# A minibinder on the surface of holo-[acyl-carrier-protein] synthase

The surface this binder covers on holo-[acyl-carrier-protein] synthase from Gammaproteobacteria is part oily and part charged. Helices supply phenylalanines, arginines and a glutamate, a strand adds an aspartate, and a loop with small residues and a lysine completes the site.

Target sequence: MAIIGLGTDIAEIERIEKALARSGEPFAQRILSEEEMAKFSQLKLQGRYLAKRFAVKEAASKALGTGIAKGVTFHDFSISNDELGKPVLALTGTAKQIADAMGVNHIHLSISDERHYAVATVIFES

Starting minibinder, 85 residues: MDAAQRLEALAYEKNPNSAEDREKIYIEFAKAVDSGELKEKGDIALFALWLMERGFSKDYLRKVVARLKAAFSELNDLFFDFLDL

Co-folded model of the target and the binder:
Amino acid sequence: MAIIGLGTDIAEIERIEKALARSGEPFAQRILSEEEMAKFSQLKLQGRYLAKRFAVKEAASKALGTGIAKGVTFHDFSISNDELGKPVLALTGTAKQIADAMGVNHIHLSISDERHYAVATVIFES
Amino acid sequence: MDAAQRLEALAYEKNPNSAEDREKIYIEFAKAVDSGELKEKGDIALFALWLMERGFSKDYLRKVVARLKAAFSELNDLFFDFLDL
């Protein structure tokens, strides 16, 4: 087994909150999957949730080596939680095709946040 | 792939420190604005955020914002306050 992709990203929570306040749900819809939008709609701290998801998807796209380019979109990534509450990243579409071609068998995701910033790290492992 | 997705991809592929690459992005951006393909507030906000996240300078962002404000009267300095320009 080897590490075959690594990505990290930092998002400023207030910046995401401002963008969301100005643009509304269409801004969130560009970043979040349908499943994530359903959860987002029920949250009080929507901007913080969105900033975390943005950071994860940026980090994942960096781990692929593509960024959000070459057919890879934000909607190719979806984050859920396992039975212990641990965040789990799933890939679909073009992102999954690329990850499969790279030989990705295991995906590791870590999210950390504090008052001002959300940080995400994604590792793809063979 | 819609115009916003194409612009995001282009901004990701191009070097923010290359004048030629910045011009290529601006041309496609201006076309998308003029054609009405880029008009939704969410798409506009995400594209501007993208440019900043990719390391495009504040001067370049001001140029982009100026074009958007000229094209859309509802977009003003308050709308773009998330960029800290």

The binder's helix 3 lies across target Phe27, Phe54 and Phe74. Its helix 1 meets the target loop from Gly67 to Lys70, and its C-terminal loop runs past target Arg15 and Arg22.

Every structure and every effect on binding described here is computed, not measured. Each variant is made from, and compared with, the incumbent: the best design so far, initially the starting sequence.

## Helix 3 and its flanks

Q: What happens with Leu46→Tyr in helix 3 and Leu78→Ala in the C-terminal loop?

A: Predicted affinity falls sharply. Leu46 nestles against target Phe27, Arg30, Ile31 and Phe74, while Leu78 rests on target Arg22. The variant cannot be placed reliably, so its own contacts are unknown. Tyrosine may be too bulky for the leucine's niche, but the alanine could also contribute.

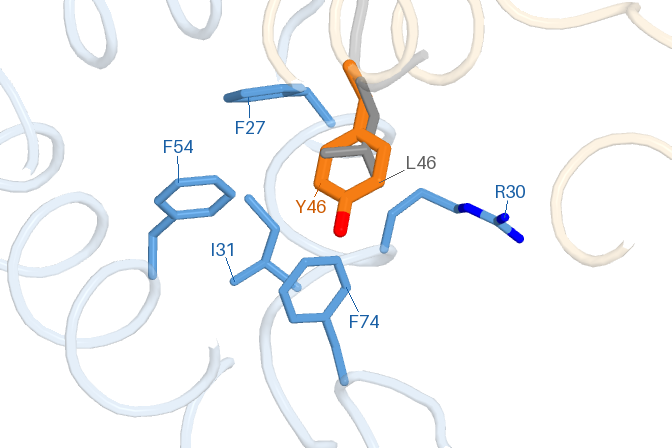
Leu46→Tyr overlaid on the incumbent's pose near target Phe27, Ile31 and Phe74, with the old side chain gray, the new one orange and target residues blue. Throughout, dashed lines are the polar contacts of just the one model drawn; the text goes by what most predictions agree on, which may be fewer bonds.

Q: How about Glu8→Trp in helix 1 with Asp43→Glu in helix 3?

A: The calculation strongly disfavors the pair. Glu8 only grazes target Arg30 and Ile68, whereas Asp43 forms a salt bridge with that arginine. No dependable complex emerges to show whether the large ring or the longer acid is responsible.

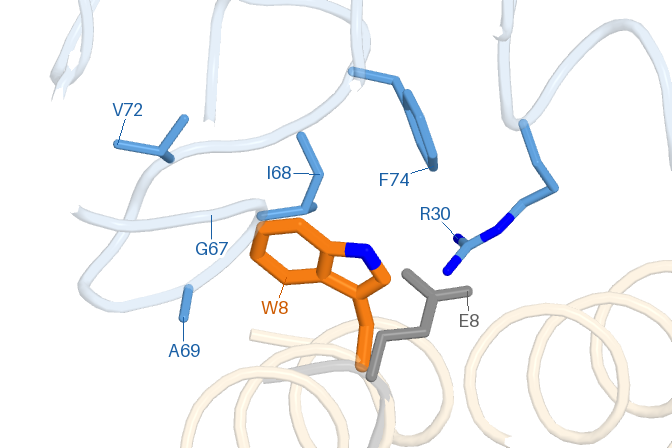
Glu8→Trp overlaid on the incumbent's pose near target Arg30 and Ile68.

Q: What do Glu53→Trp in helix 3 and Asp81→Gln in the loop do?

A: They are predicted to weaken binding greatly. Glu53 lies against target Phe54, close to the like charge of target Asp9, and Asp81 pairs with target Arg22. The variant's position is uncertain, but added bulk or the lost charge pair may outweigh any relief from repulsion.

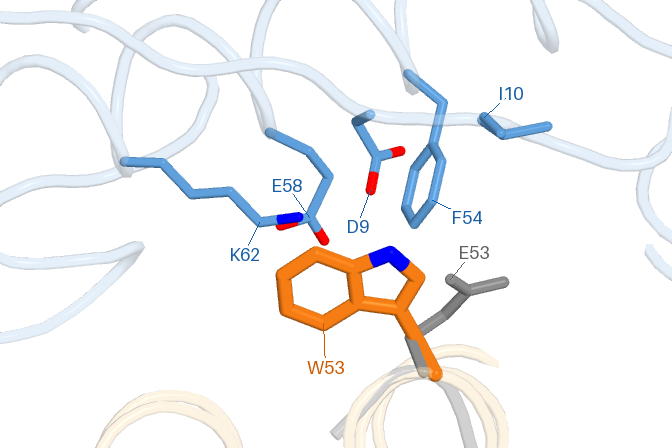
Glu53→Trp overlaid on the incumbent's pose near target Asp9, Phe54 and Glu58.

## The C-terminal loop and the ends of helix 3

Q: How does Asp84→Trp, near the binder's C-terminus, fare alone?

A: Predicted affinity is far lower. Asp84 makes a salt bridge with target Arg15, and the variant finds no convincing placement. A large neutral ring seems a poor substitute for an acid facing this arginine.

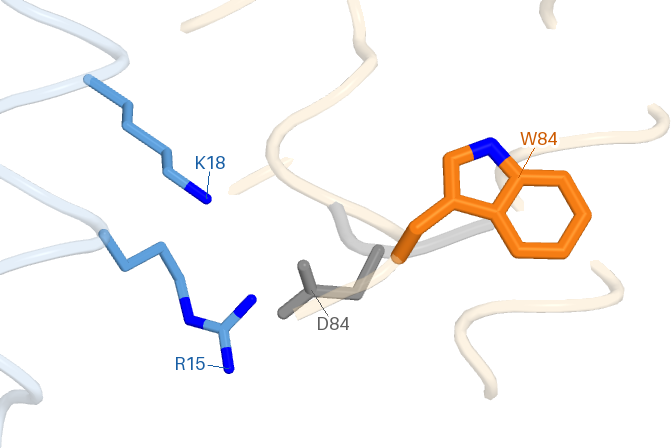
Asp84→Trp overlaid on the incumbent's pose beside target Arg15 and Lys18.

Q: What if the loop takes both Phe79→Glu and Asp81→Trp?

A: Predicted affinity falls steeply. Both original residues hold target Arg22, Phe79 through packing and Asp81 through charge. The variant effectively swaps the ring and the acid, and its lack of a reliable fit suggests that their arrangement matters.

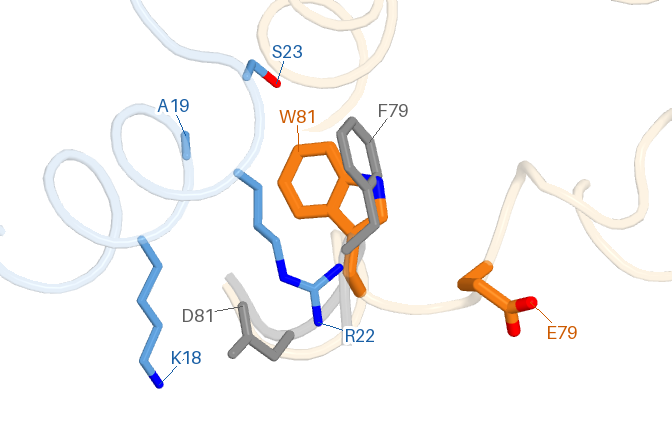
Phe79→Glu and Asp81→Trp with target Lys18, Ala19, Arg22 and Ser23.

Q: What follows from Gly42→Asn and Glu53→Arg, at opposite ends of helix 3?

A: This variant is heavily disfavored by the calculation. Gly42 brushes target Ser23, Pro26 and Phe27, where a side chain might not fit. Arginine should in principle suit target Asp9 better than Glu53 does, but with two mutations and no trustworthy complex, this variant cannot separate their effects.

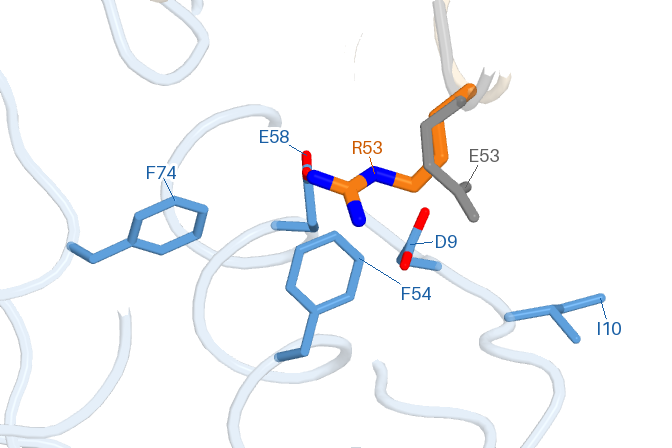
Glu53→Arg overlaid on the incumbent's pose near target Asp9, Phe54 and Glu58.

Q: What does the loop mutation Phe79→Glu do by itself?

A: It is predicted to weaken binding severely. Phe79 lies against target Arg22, and the variant has no clear docking position even with Asp81 intact. An acid near an arginine sounds attractive, yet this position appears to need the ring's packing surface more.

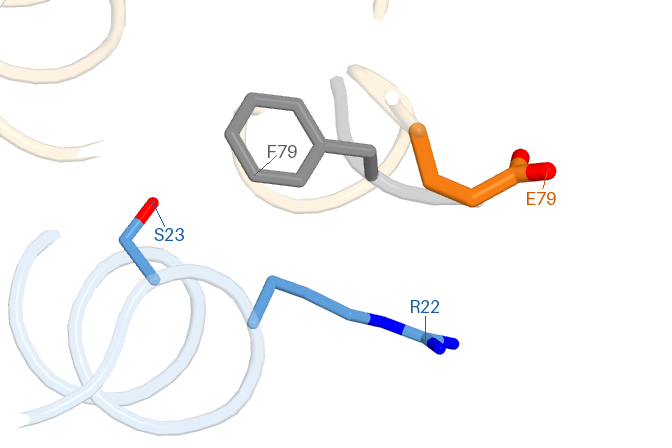
Phe79→Glu beside target Arg22 and Ser23.

Q: And Phe82→Thr, further along the loop?

A: Predicted affinity is much lower. Phe82 covers target Arg15, Lys18 and Ala19 and makes a backbone hydrogen bond to the arginine. The variant's placement is unresolved, but threonine is probably too small to span that surface.

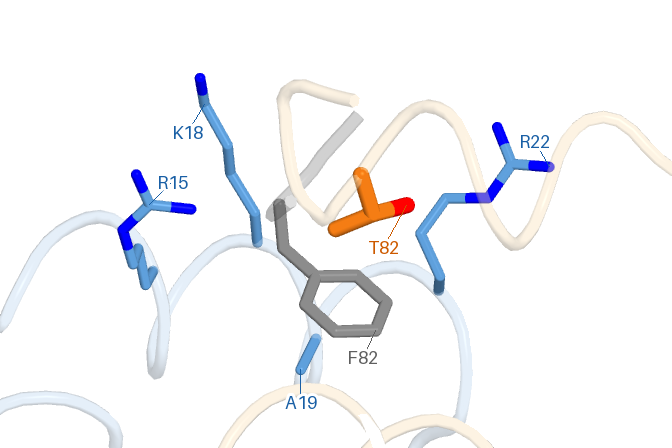
Phe82→Thr with target Arg15, Lys18 and Ala19.

## Helix 1 and the start of helix 3

Q: What is the effect of Gly42→Thr, early in helix 3?

A: The calculation strongly disfavors it. Glycine lightly touches target Ser23, Pro26 and Phe27, and threonine yields no credible complex. Together with the asparagine variant, this suggests that the helix passes too close to the target to accept much of a side chain here.

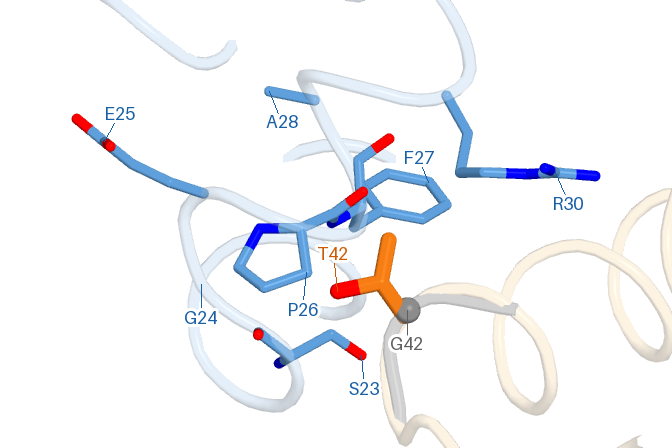
Gly42→Thr overlaid on the incumbent's pose near target Ser23, Pro26 and Phe27.

Q: How do Tyr12→Glu in helix 1 and Lys41→Leu in helix 3 fare?

A: Predicted affinity falls a long way. Tyr12 leans on target Gly67, while Lys41 meets target Ser23 through packing and a backbone hydrogen bond. Losing either side chain could matter, and the variant is too uncertainly placed to say which.

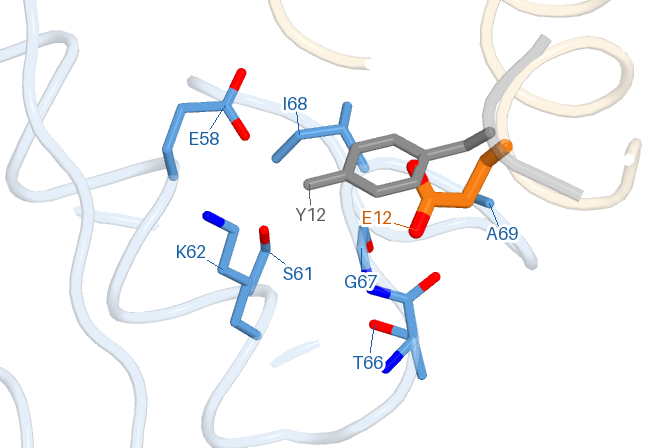
Tyr12→Glu overlaid on the incumbent's pose near target Glu58, Gly67 and Ile68.

Q: What about Glu8→Pro in helix 1 with Glu53→Gln in helix 3?

A: Predicted affinity is far lower. Gln53 stays against target Phe54 and adds hydrogen bonds to target Asp9 and the backbone of target Ile10, which looks helpful. However, Pro8 makes no lasting contact, and binder Asp43 loses its packing against target Arg30. Proline may distort helix 1, though it is never tested alone.

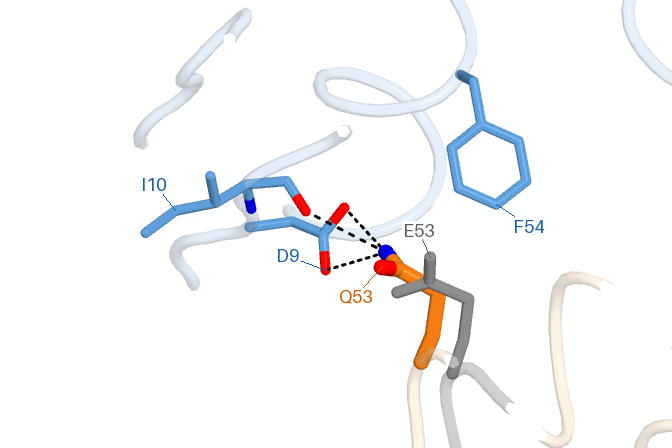
Glu53→Gln with target Asp9, Ile10 and Phe54.

Q: What comes of Glu8→Leu in helix 1 and Ala45→Leu in helix 3?

A: The pair is predicted to weaken binding greatly. Glu8 hardly reaches the target, but Ala45 sits directly against target Phe27. Leucine could crowd that ring, although there is no reliable complex to confirm it, and losing Glu8 may also cost something.

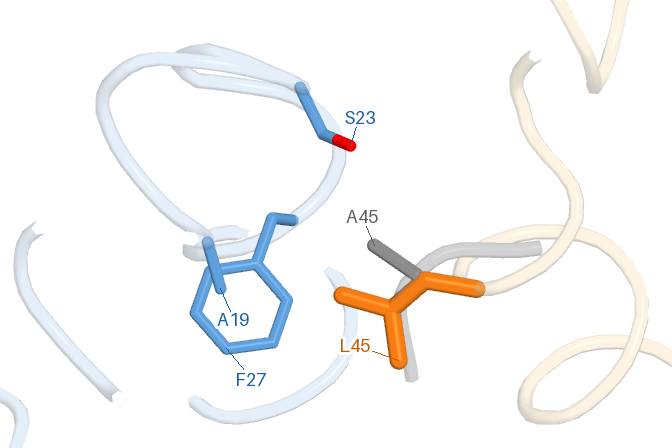
Ala45→Leu with target Ala19, Ser23 and Phe27.

Q: How does Glu13→Asp in helix 1 compare?

A: Predicted affinity falls sharply. Glu13 forms a salt bridge with target Lys70, and the variant has no well-defined position. Aspartate keeps the charge but is a carbon shorter and less suited to helices, so reach or helix stability may be the issue.

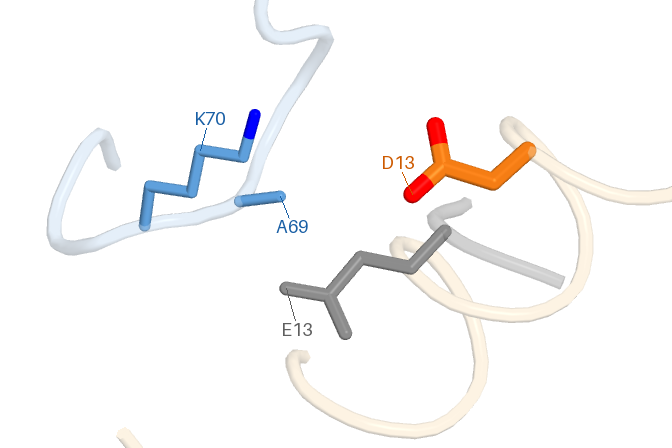
Glu13→Asp beside target Ala69 and Lys70.

Q: And Glu13→Trp at the same position?

A: It too is heavily disfavored by the calculation. Tryptophan cannot make the salt bridge to target Lys70, and no dependable fit appears. The two results suggest that glutamate's combination of charge and length suits this spot.

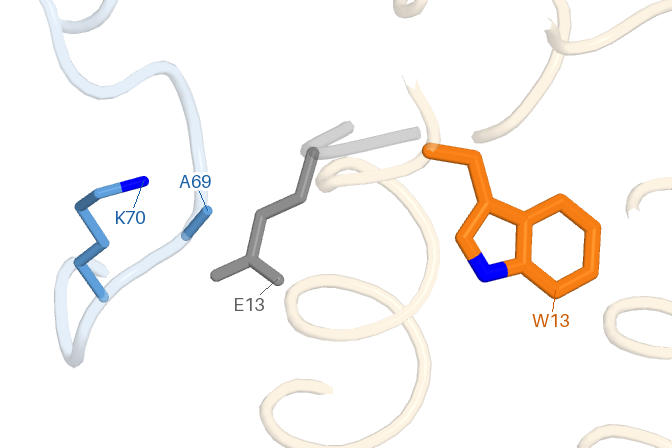
Glu13→Trp overlaid on the incumbent's pose beside target Ala69 and Lys70.

## Around the target's acids and arginines

Q: What happens with Glu53→Arg in helix 3 and Leu78→Glu in the loop?

A: Predicted affinity rises, and this variant becomes the incumbent. Arg53 replaces a like-charge encounter with salt bridges to target Asp9 and Glu58, hydrogen bonds to the backbone of target Ile10, and stays against target Phe54. Glu78 keeps leucine's contacts with target Arg22 and adds a salt bridge, while binder Phe82 loses its packing against target Arg15.

Both mutations improve charge matching, so neither gets sole credit. The result also points to Asn42 as the likely problem in the earlier Arg53 variant.

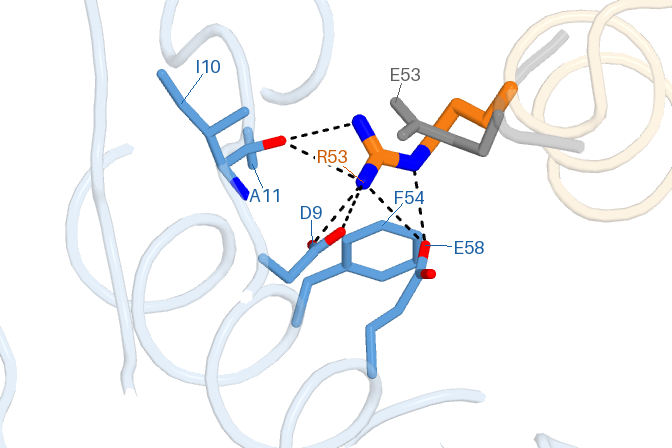
Glu53→Arg with target Asp9, Ile10, Phe54 and Glu58.

Q: With Arg53 and Glu78 in place, what does Met52→Leu in helix 3 do?

A: Predicted affinity is essentially unchanged, and the incumbent keeps Met52. Either side chain rests against target Arg15, so a nonpolar residue of about this size seems sufficient.

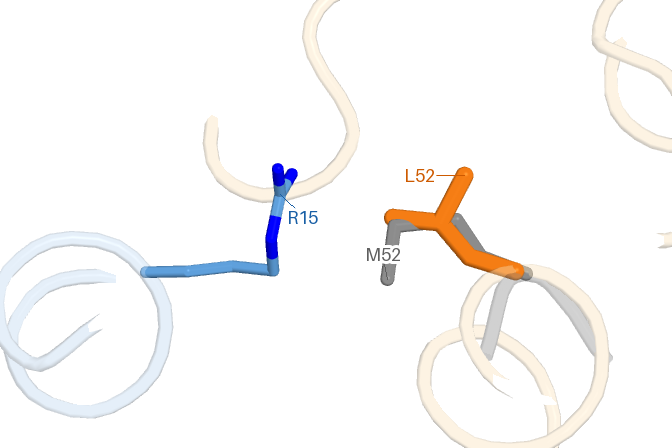
Met52→Leu beside target Arg15.

Q: How about Asp43→Glu in helix 3 with Phe82→Val in the loop?

A: Predicted affinity is much lower. Glu43 preserves the packing and salt bridge with target Arg30, but Val82 gives up phenylalanine's hold on target Arg15, Lys18 and Ala19 and merely skims target Ser23. Elsewhere, binder Glu8 gains a salt bridge to target Arg30, and binder Leu46 leaves target Ile31. Target Glu58 trades its bridge with binder Arg53 for a hydrogen bond with binder Trp50. Given the threonine result, losing Phe82 is the likelier cause, though Glu43 is not cleared.

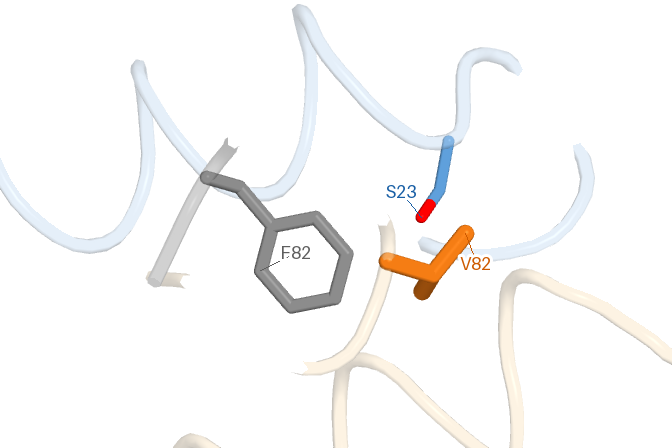
Phe82→Val near target Ser23, with the old binder overlaid on the new pose.

Q: What do the loop mutations Glu78→Asn and Leu83→Ile bring?

A: They are predicted to strengthen binding, and both join the incumbent. Asn78 retains the backbone hydrogen bond to target Arg22 but drops the packing and salt bridge. Ile83, like leucine, scarcely reaches target Arg15. Binder Phe79 gains contact with target Ser23, but the contacts do not clearly explain the improvement.

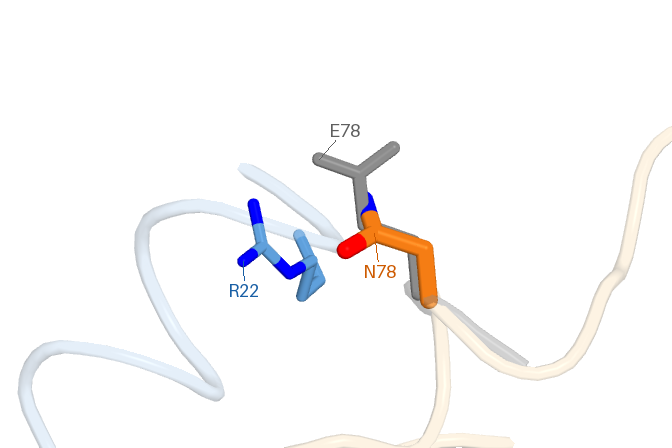
Glu78→Asn beside target Arg22.

Q: What is the effect of Trp50→Ile, in the middle of helix 3?

A: The calculation favors it, and it is carried forward. In the incumbent, Trp50 touches target Phe54, Glu58, Ile68 and Phe74, of which isoleucine keeps only Phe74. Binder Tyr12 now settles against target Glu58 and Ile68 and hydrogen bonds to the glutamate, while leaving target Ala69. Binder Asp43 also loses its packing against target Arg30. The smaller side chain plausibly makes room for the tyrosine, whose hydroxyl suits the target's acid.

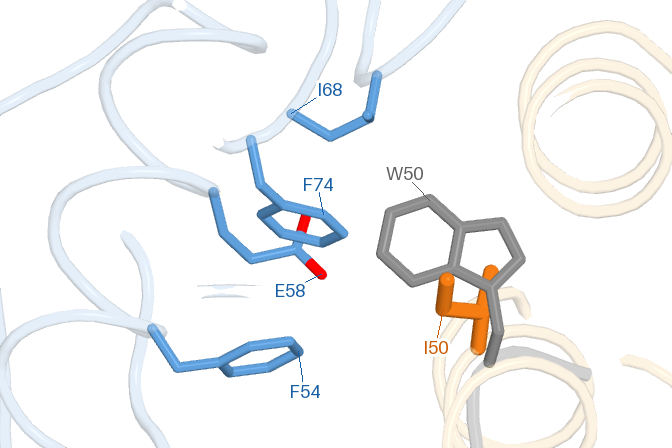
Trp50→Ile with target Phe54, Glu58, Ile68 and Phe74.

## The whole interface

The best design overall carries Trp50→Ile, Glu53→Arg, Leu78→Asn and Leu83→Ile. Its predicted affinity is far higher than that of the starting design, and its interface is modelled with confidence.

Final sequence: MDAAQRLEALAYEKNPNSAEDREKIYIEFAKAVDSGELKEKGDIALFALILMRRGFSKDYLRKVVARLKAAFSELNDNFFDFIDL

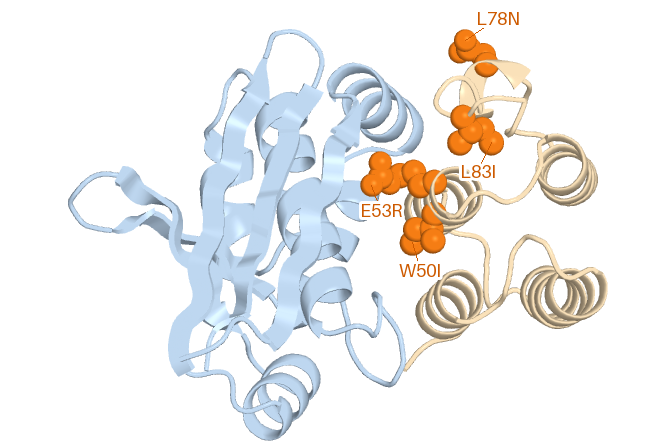
The final complex, with the target pale blue, the binder pale orange and side chains that differ from the start as orange spheres.

At the center, the predictions favor modestly sized nonpolar side chains. Binder Ala45, Leu46, Leu49 and Ile50 together cover target Phe27, Phe54 and Phe74, with Gly42 allowing a close approach and either methionine or leucine serving at position 52. Target Asp9 and Glu58 are well matched by binder Arg53, with binder Tyr12 adding a hydrogen bond to the glutamate.

Around the edge, the predictions favor rings and acids against the target's arginines. Binder Phe79 and Phe82 supply packing, while binder Asp43, Asp81 and Asp84 pair with target Arg30, Arg22 and Arg15, respectively. Binder position 78 keeps its backbone hydrogen bond and appears not to need a charge. Glutamate is preferred at binder position 13, although in the final model it meets the backbone of target Lys70 instead of forming a salt bridge.

The changes the predictions most clearly advise against are replacing the loop's phenylalanines with small or acidic residues, putting tryptophan in place of Glu13 or Asp84, shortening Glu13, and enlarging Gly42. Extra bulk at binder positions 45 and 46 and proline in helix 1 also look risky, though that evidence comes only from paired mutations.